The target is hydrogenase maturation peptidase HycI, from Candidatus Thermoplasmatota.

Target sequence: MDVLLGVGNDANGDDGIGPWIARRFNSEKWHAIDCFTVPENYTGDIKRLQPRRIVIVDAADMDLQPGSIRVIPRDSIGSATFSTHAMPLSMFIDYLDDVTDAEVTLIGIQPRRFDSMSSEVRNAGIRLLEMLRSDSIGDLPRL

Starting minibinder sequence: SIGEMAKDFFGGSPERGKKLFTANEEEAKELLKKFQKEYEYYKKLFEETKDPEDKQLLEDIMEALDLYIVKAKELLKQMQ

Folding the sequences together gives this model.
């Protein structure tokens, strides 16, 4: 079982891309969770699934073209600015590493704007959904 | 109800996180005590509860509190 965590505020335009993806991702292999801004609320669900992989998707200002998709290594989390959530993603990821055997991957999508979802970010979401379904996220560039 | 308790608990996560991750040493000590007390309260309630759905909600609260307890302890070690 693989787990997808969609993180972000879906009332804030491109900041909702994580939840947007999670709500549209249907798969027998993956369990998708719309976390909103509080992924820490779902640790019980995550642990019960005993996932092999956990993929976290969030809008991330990486100083790239809008709609750019990157895998963000643990050591590079400080180089990006994420959607607003009270718990730092680095601390959440470290906790998941401690309490699961899963490989945790953070994927950032570069936002354009926060009043409504931009076409660049929506198209990036569609592309990421296709890559998740075809198990090809290993082809994504790293930040 | 247990459902209402869970809704109230998880609805408080943004404020709980803000308090912990901006806390000084004394505030973090107070928060750790609070989280531990809450954990024991929900643990007792979990042991007394028979309904499987309610027990799962209580377990979810306890798992989230475990995260906060672990991080509060780590923050305090760094401050000391």
């Amino acid at each position: 079982m693989d787990v997808l965590l969609g993180v972000g505020n879906d009332a804030n335009g491109d900041d909702g891309i994580g939840p947007w993806i999670a709500r549209r991702f249907n798969s027998e292999k993956w369990h998708a969770i719309d976390c909103f801004t509080v992924p820490e609320n779902y640790t019980g669900d995550i642990k019960r699934l005993q996932p092999r992989r956990i993929v976290i998707v969030d809008a991330a200002d990486m100083d790239l073209q809008p709609g750019s998709i990157r895998v963000i290594p643990r050591d590079s989390i400080g180089s990006a600015t994420f959607s607003t959530h009270a718990m730092p993603l680095s601390m959440f990821i470290d906790y998941l590493d401690d309490v699961t055997d899963a490989e945790v991957t953070l994927i950032g999508i570069q936002p354009r704007r926060f009043d409504s979802m931009s076409s660049e970010v929506r198209n990036a979401g569609i592309r990421l959904l296709e890559m998740l379904r075809s198990d090809s996220i290993g082809d994504l560039p790293r930040l | 109800s247990i459902g209402e308790m869970a809704k109230d608990f998880f609805g408080g996560s943004p404020e709980r996180g803000k308090k912990l991750f901006t806390a000084n040493e004394e505030e973090a000590k107070e928060l750790l005590k609070k989280f531990q007390k809450e954990y024991e309260y929900y643990k007792k309630l979990f042991e007394e509860t028979k309904d499987p759905e309610d027990k799962q909600l209580l377990e979810d609260i306890m798992e989230a509190l475990d995260l906060y307890i672990v991080k509060a302890k780590e923050l305090l070690k760094q401050m000391q």

All structures and binding effects described here come from computation rather than measurement.

## Step 1: Gly17Leu and Asp60Trp

Following Gly17Leu in its first helix and Asp60Trp in its third, how does the binder compare with the starting design? It is predicted to bind far worse.

Gly17 only grazes the target's Ala86, while Asp60 forms a salt bridge with target Arg48, close to the like-charged Asp45. The variant cannot be placed reliably on the target. Added bulk or the lost charge could be responsible, and neither mutation is kept.

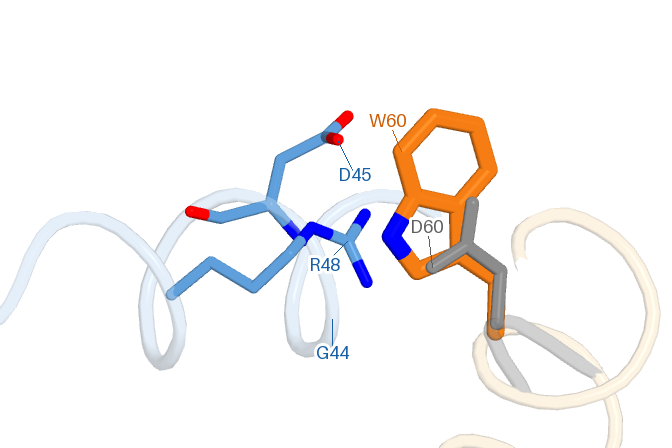
Asp60Trp overlaid on the earlier pose, with the old side chain in gray, the new one in orange and target Gly44, Asp45 and Arg48 in blue. Only one of the repeated predictions is pictured each time, with dashes for its possible hydrogen bonds; the text follows the consensus of the predictions, so the two can differ.

## Step 2: Gly17Ser

What happens to binding if we go with Gly17Ser? Predicted binding improves greatly, making this the best design so far.

Where glycine has almost no contact, serine hydrogen-bonds to the target's Glu40 and rests against its Ala86. Binder Glu63 also gains a backbone hydrogen bond to target Thr43. Serine probably suits this spot because it offers a polar partner while taking up little room.

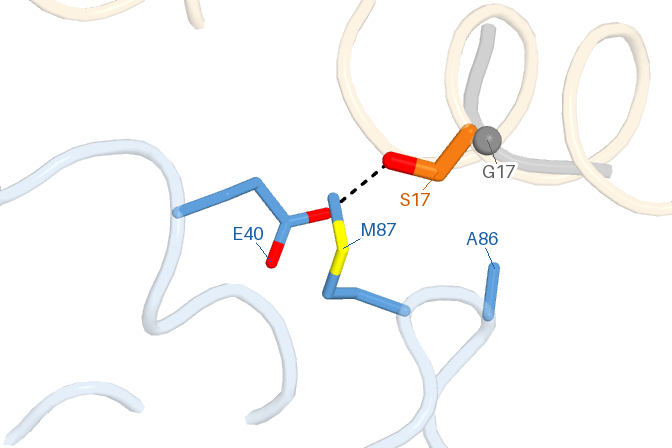
Gly17Ser beside target Glu40, Ala86 and Met87.

## Step 3: Ser13Arg

Is Ser13Arg, in the binder's first helix, harmful or helpful? Very harmful, according to the prediction, so Ser13 stays.

Serine hydrogen-bonds to the target's Asn41. With arginine, no dependable bound arrangement emerges. A long, charged side chain may be unable to fit where a short hydroxyl group meets its partner.

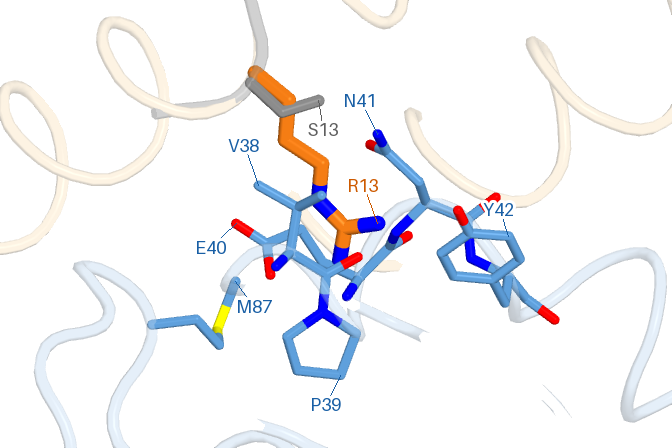
Ser13Arg overlaid on the earlier pose, near target Val38, Glu40 and Asn41.

## Step 4: Ser17Phe

With Ser17Phe, how does the binder compare with the best design so far? It is expected to bind far more weakly, and serine is retained.

Phenylalanine has no hydroxyl to maintain the hydrogen bond to target Glu40, and its ring may crowd the target loop carrying Ala86. That crowding is an inference, since the variant's placement is uncertain.

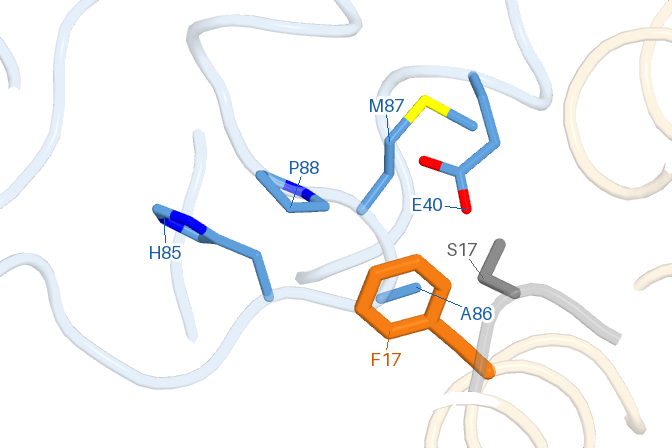
Ser17Phe with target Glu40, Ala86 and Met87.

## Step 5: Asp60Glu and Asp66His

What happens if we make Asp60Glu and Asp66His, both in the binder's third helix? Computed binding gets much weaker, and both are dropped.

Asp60 pairs with the target's Arg48, and Asp66 hydrogen-bonds to its Tyr95. Glutamate keeps the charge but lengthens the reach, while histidine changes both shape and charge. Either might upset a contact, but there is no trustworthy model of the complex to show how.

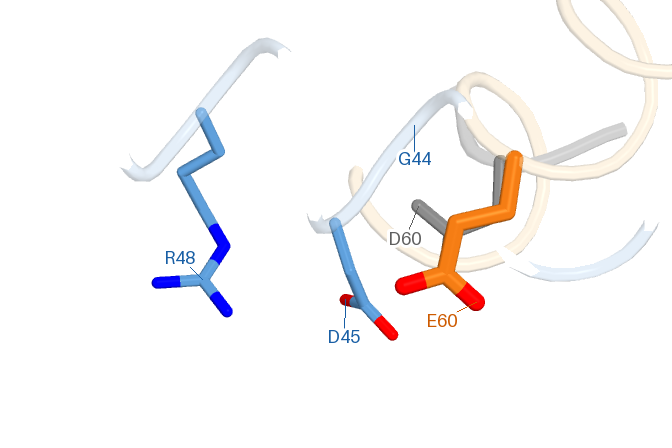
Asp60Glu near target Gly44, Asp45 and Arg48.

## Step 6: Ser17Ile

Does Ser17Ile hurt or help the binder? It hurts badly in the prediction, so Ser17 remains.

Isoleucine puts a branched, nonpolar group where serine meets the target's Glu40, and the binder finds no convincing position. As with phenylalanine, the likely problem is more bulk with no hydrogen bond in return.

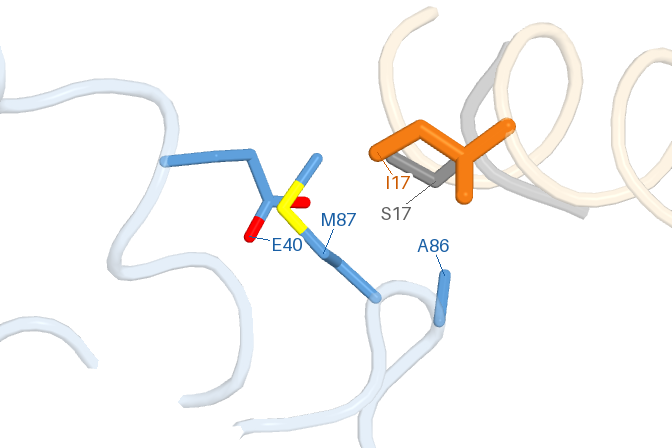
Ser17Ile beside target Glu40, Ala86 and Met87.

## Step 7: Phe10Leu and Lys71His

After Phe10Leu in the first helix and Lys71His in the third, how does the binder compare with the best design so far? Its modelled binding is far worse, and the pair is set aside.

Leu10 preserves phenylalanine's packing and backbone hydrogen bond with target Asn41. His71 still touches target Met91, but loses lysine's hydrogen bond to that residue's backbone and its contact with target Tyr95. Elsewhere, binder Ser13 and Asp66 gain packing against target Glu40 and Tyr95, respectively. These mixed changes do not clearly explain so large a drop.

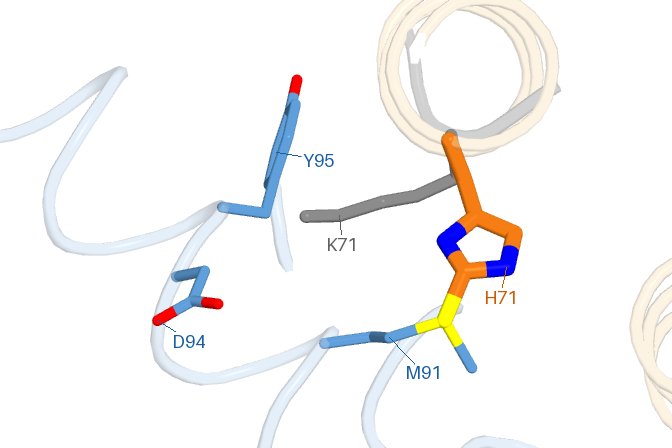
Lys71His with target Met91, Asp94 and Tyr95.

## Step 8: Asp54Asn and Leu67Phe

What happens to binding with Asp54Asn and Leu67Phe, both in the binder's third helix? It is predicted to improve, and both mutations join Ser17 in the best design so far.

Position 54 makes no lasting target contact in either form. Phe67 lies against the same target residues as leucine: Glu40, Met87, Phe92 and Tyr95. Its ring may fill this mostly hydrophobic patch more fully, although the two mutations are not tested separately.

Binder Ser13 and Leu75 also gain packing against target Val38 and Met91, respectively, and binder Ala64 adds a backbone hydrogen bond to target Thr43. Ser17 no longer rests on target Ala86.

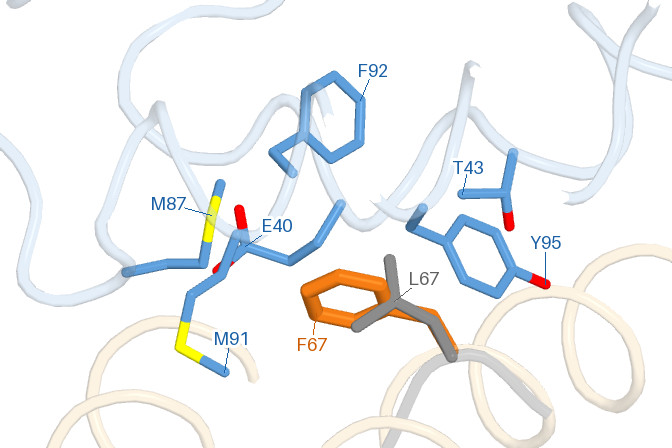
Leu67Phe among target Glu40, Met87, Phe92 and Tyr95.

## Step 9: Ser13His and Phe67Ile

Are Ser13His and Phe67Ile together harmful or helpful to the binder? Strongly harmful, by the computed result, so neither is adopted.

Ser13 contacts the target's Val38 and Asn41, while Phe67 covers the hydrophobic patch. The variant enlarges the first side chain and shrinks the second. Its bound position is unresolved, and either mutation could be at fault.

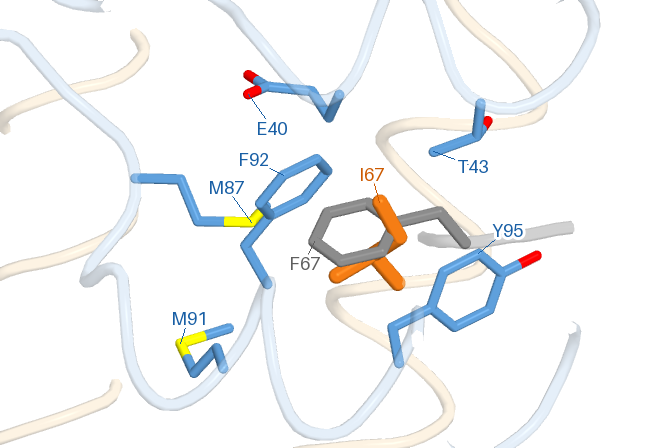
Phe67Ile with target Glu40, Met87, Phe92 and Tyr95.

## Step 10: Phe67Ile

Following Phe67Ile alone, how does the binder compare with the best design so far? It is predicted to bind much worse, and Phe67 stays.

Isoleucine reaches the same target residues, but the binder loses Ala64's backbone hydrogen bond to target Thr43 and Leu75's contact with target Met91. New contacts from binder Tyr68 to target Glu40 and Met87 do not appear to compensate. Since the equally large leucine is tolerated here, isoleucine's branching next to the backbone may be the difficulty.

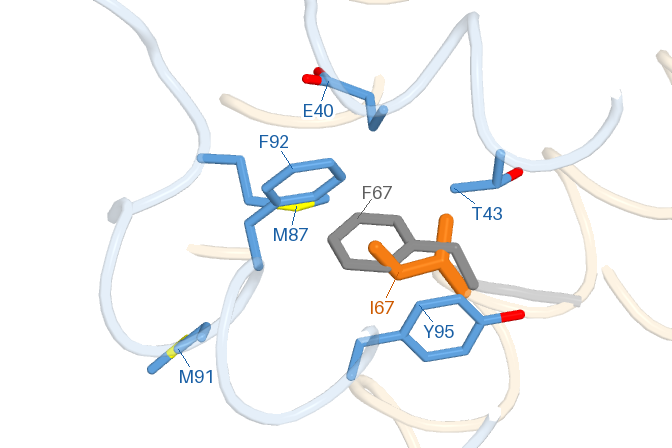
Phe67Ile among target Thr43, Met87, Met91, Phe92 and Tyr95.

## Step 11: Pro14Met and Phe21Ala

What happens if we go with Pro14Met and Phe21Ala in the binder's first helix? Modelled binding weakens sharply, and both are discarded.

Met14 keeps proline's contact with target Val38 and also reaches the neighbouring Thr37. Ala21 merely brushes the target's Ala86, whereas phenylalanine covers its Met87, Pro88 and Met91. The contacts made by binder Ala64 and Leu75 disappear too. Losing the ring's hydrophobic packing is a plausible cause, though an effect of replacing proline cannot be excluded.

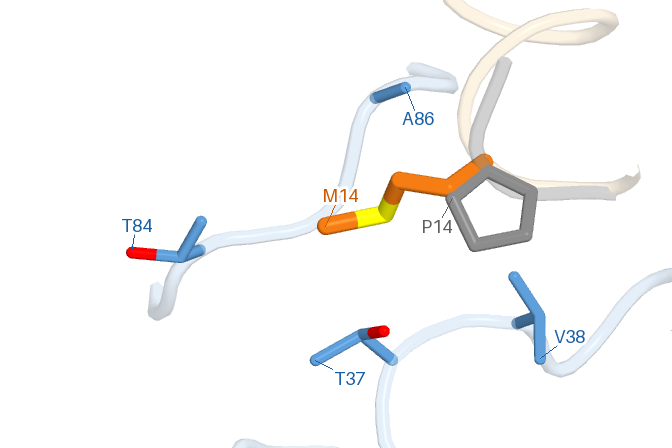
Pro14Met near target Thr37, Val38, Thr84 and Ala86.

## Step 12: Glu59Asp and Phe67Ala

Is pairing Glu59Asp with Phe67Ala in the binder's third helix harmful or helpful? Very harmful, the prediction suggests, so the pair is left behind.

Glu59 forms a salt bridge with target Arg48, which the shorter aspartate might struggle to reach. Alanine at 67 leaves just a methyl group to cover the hydrophobic patch. Both explanations are tentative, as the variant yields no reliable complex.

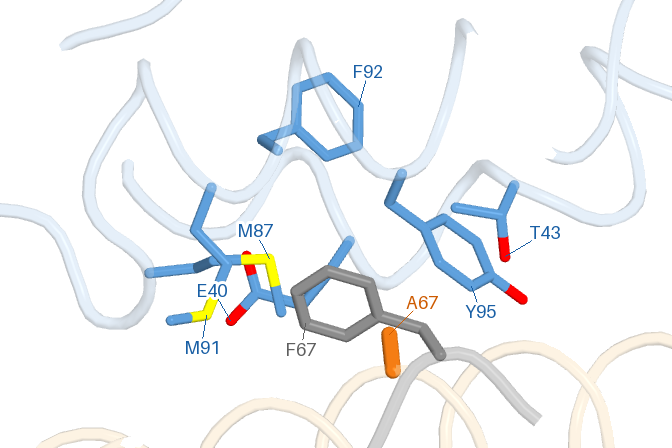
Phe67Ala with target Glu40, Met87, Phe92 and Tyr95.

## Step 13: Ser17Lys

With Ser17Lys, how does the binder fare against the best design so far? It is computed to bind far worse, so serine is kept.

Lysine replaces serine's hydrogen bond to target Glu40 with a salt bridge, and also hydrogen-bonds to the backbone of target Thr37. However, binder Phe21, Ala64 and Leu75 lose their respective contacts with target Pro88, Thr43 and Met91. Accommodating the long side chain may shift the binder, so that an attractive local interaction costs more elsewhere.

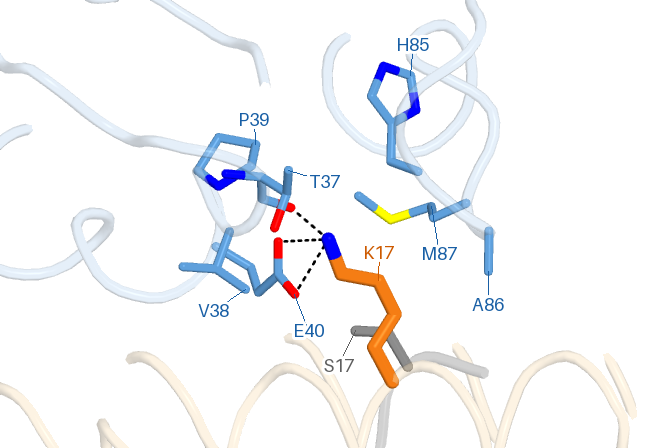
Ser17Lys beside target Thr37, Glu40 and Ala86.

## Step 14: Phe67Val and Tyr68Lys

What happens to binding with Phe67Val and Tyr68Lys, neighbours in the binder's third helix? It is expected to get much weaker, and neither carries forward.

Phe67 is well packed, while Tyr68 only skims target Glu40. Lysine could in principle pair with that glutamate, but the modelled complex is too uncertain to tell. Valine is branched like isoleucine and smaller still, making it a reasonable suspect without clearing lysine.

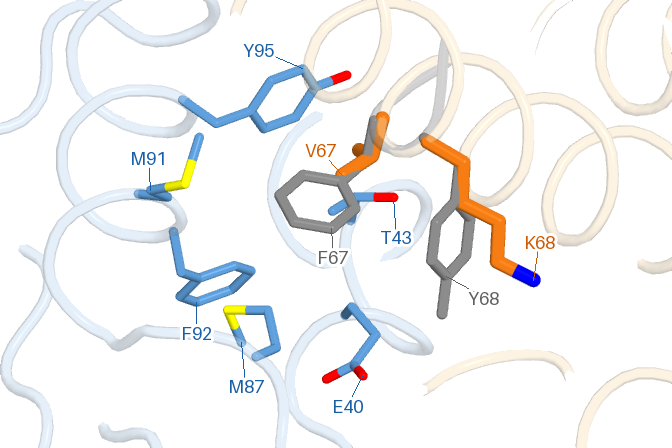
Phe67Val and Tyr68Lys overlaid on the earlier pose, near target Glu40, Met87, Phe92 and Tyr95.

## Step 15: Phe21Gln and Phe67Ile

Do Phe21Gln and Phe67Ile hurt or help the binder? They hurt predicted binding severely, so both phenylalanines remain.

Both rings lie against the target's Met87 and its hydrophobic neighbours, and without them the binder has no clear placement. Phe67Ile is already very costly alone, so any further penalty from the polar glutamine is hard to judge.

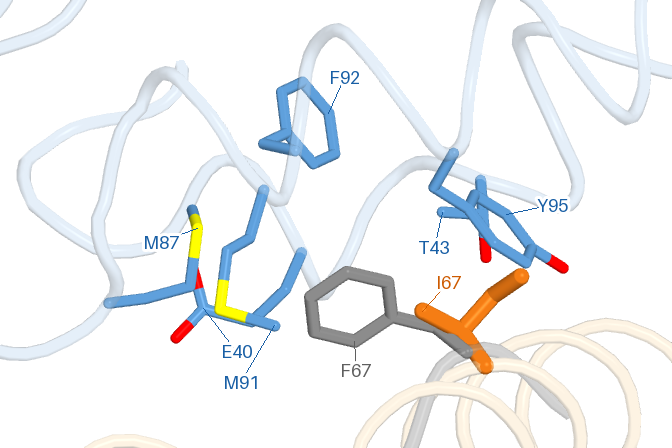
Phe67Ile overlaid on the earlier pose, with target Met87, Met91, Phe92 and Tyr95.

## Step 16: Phe67Tyr

Following Phe67Tyr, how does the binder compare with the best design so far? Its predicted binding is far poorer, and the mutation is not kept.

Tyrosine adds only a hydroxyl to the ring that meets the target's Glu40, Met87, Phe92 and Tyr95, yet no well-defined complex results. The site may lack room for that group, or bury it without a suitable hydrogen-bond partner.

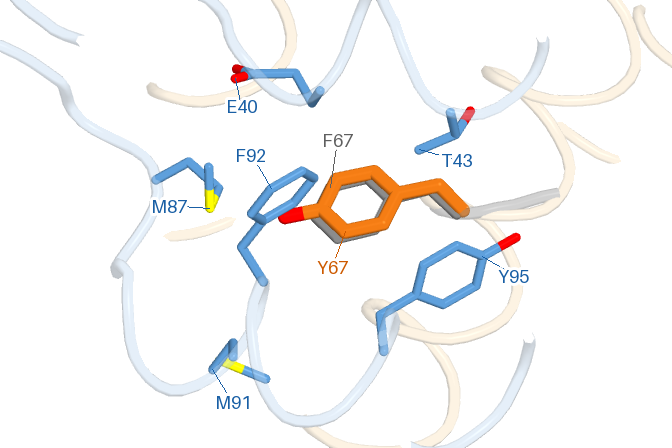
Phe67Tyr overlaid on the earlier pose, among target Glu40, Met87, Phe92 and Tyr95.

## Step 17: Ser13Leu and Phe67Leu

What happens if the binder takes Ser13Leu and Phe67Leu? Computed binding falls steeply, and the best design so far is unchanged.

Leucine at 13 cannot make serine's side-chain hydrogen bond to target Asn41, and the variant's own contacts cannot be established. Earlier designs sit on the hydrophobic patch with Leu67, so suspicion leans toward position 13, though giving up the ring may contribute.

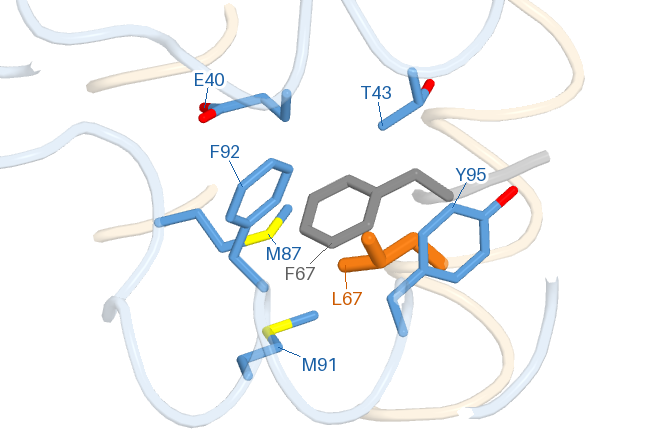
Phe67Leu with target Glu40, Met87, Phe92 and Tyr95.

## Step 18: Phe10Gly

Is Phe10Gly, in the binder's first helix, harmful or helpful? Very harmful, as modelled, so Phe10 stays.

Phenylalanine's packing and backbone hydrogen bond with target Asn41 dwindle to a glancing contact. Binder Gly12 picks up a backbone hydrogen bond to Asn41, but binder Ser13 loses its hold on both Asn41 and Val38. Flexible glycine may let this stretch rearrange, disturbing its neighbours' contacts along with its own.

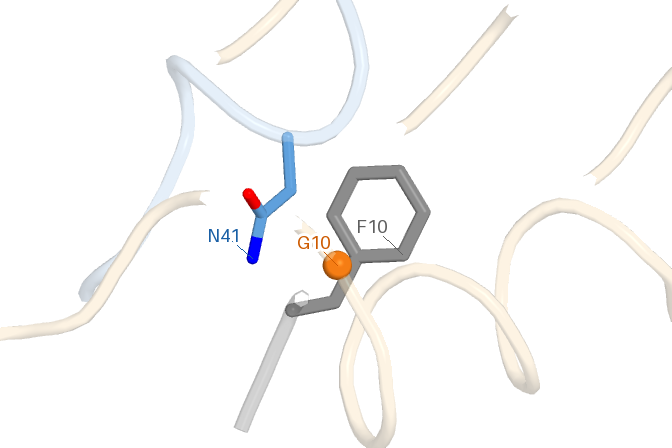
Phe10Gly beside target Asn41.

## Step 19: Glu63Ser and Lys71Ser

After Glu63Ser and Lys71Ser in the third helix, how does the binder compare with the best design so far? It is predicted to bind better, and both mutations are kept.

Ser63 gives up glutamate's packing and its salt bridge with target Lys47. It retains the backbone hydrogen bond to target Thr43 and adds hydrogen bonds to Thr43, Lys47 and the backbone of Gly44. Ser71 scarcely reaches target Met91, losing lysine's hydrogen bond and packing. Meanwhile, binder Phe21, Asp66 and Tyr68 gain contacts with target Ala86, Tyr95 and Glu40, respectively. Shorter side chains may allow a closer fit, but neither mutation can be credited alone.

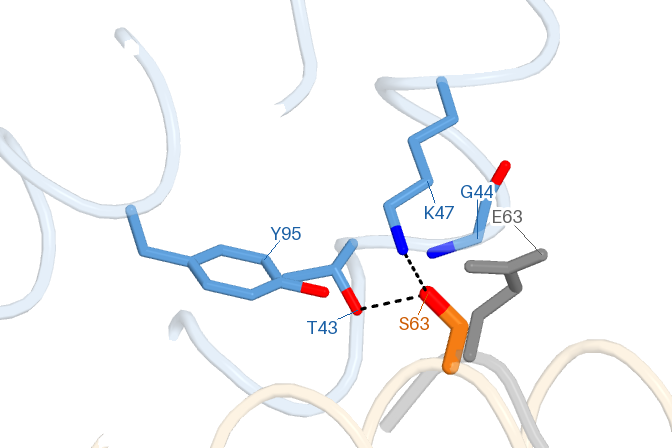
Glu63Ser with target Thr43, Gly44, Lys47 and Tyr95.

## What the target wants from a binder

The best design overall carries Gly17Ser, Asp54Asn, Glu63Ser, Leu67Phe and Lys71Ser. It has a confidently modelled interface and is predicted to bind far better than the starting design.

Final sequence: SIGEMAKDFFGGSPERSKKLFTANEEEAKELLKKFQKEYEYYKKLFEETKDPENKQLLEDIMSALDFYIVSAKELLKQMQ

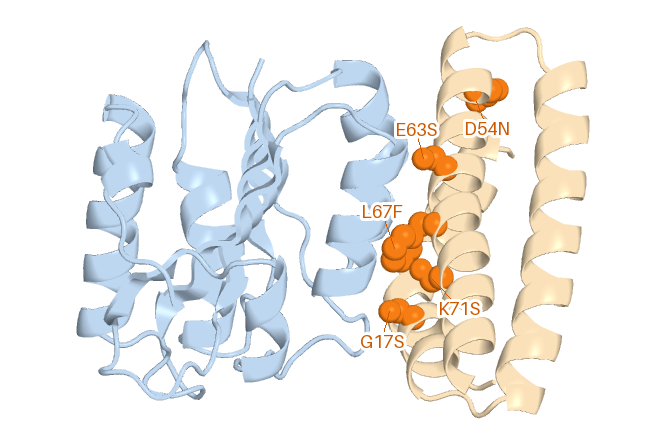
The whole final complex, with the target in pale blue, the binder in pale orange and side chains that differ from the start as orange spheres.

The predictions favor phenylalanines at binder positions 21 and 67, covering the target's hydrophobic Met87, Pro88, Met91, Phe92 and Tyr95. Shape seems decisive at 67, where leucine is tolerated but isoleucine and tyrosine are each very costly. The case for Phe21 rests on its contacts and on paired mutations.

Along the first helix, they favor small polar side chains at 13 and 17, where serines hydrogen-bond to the target's Asn41 and Glu40, and a substantial residue such as phenylalanine at 10. Along the third, the preferred design keeps Glu59 and Asp60 paired with target Arg48, and Asp66 bonded to target Tyr95. Serines at 63 and 71 are favored as a pair, with Ser63 bonding to the target's Thr43, Gly44 and Lys47.

The predictions argue against bulky residues at binder positions 13 and 17, glycine at 10, and trimming either phenylalanine on the hydrophobic patch. They also warn against accepting a new salt bridge at the expense of the surrounding fit.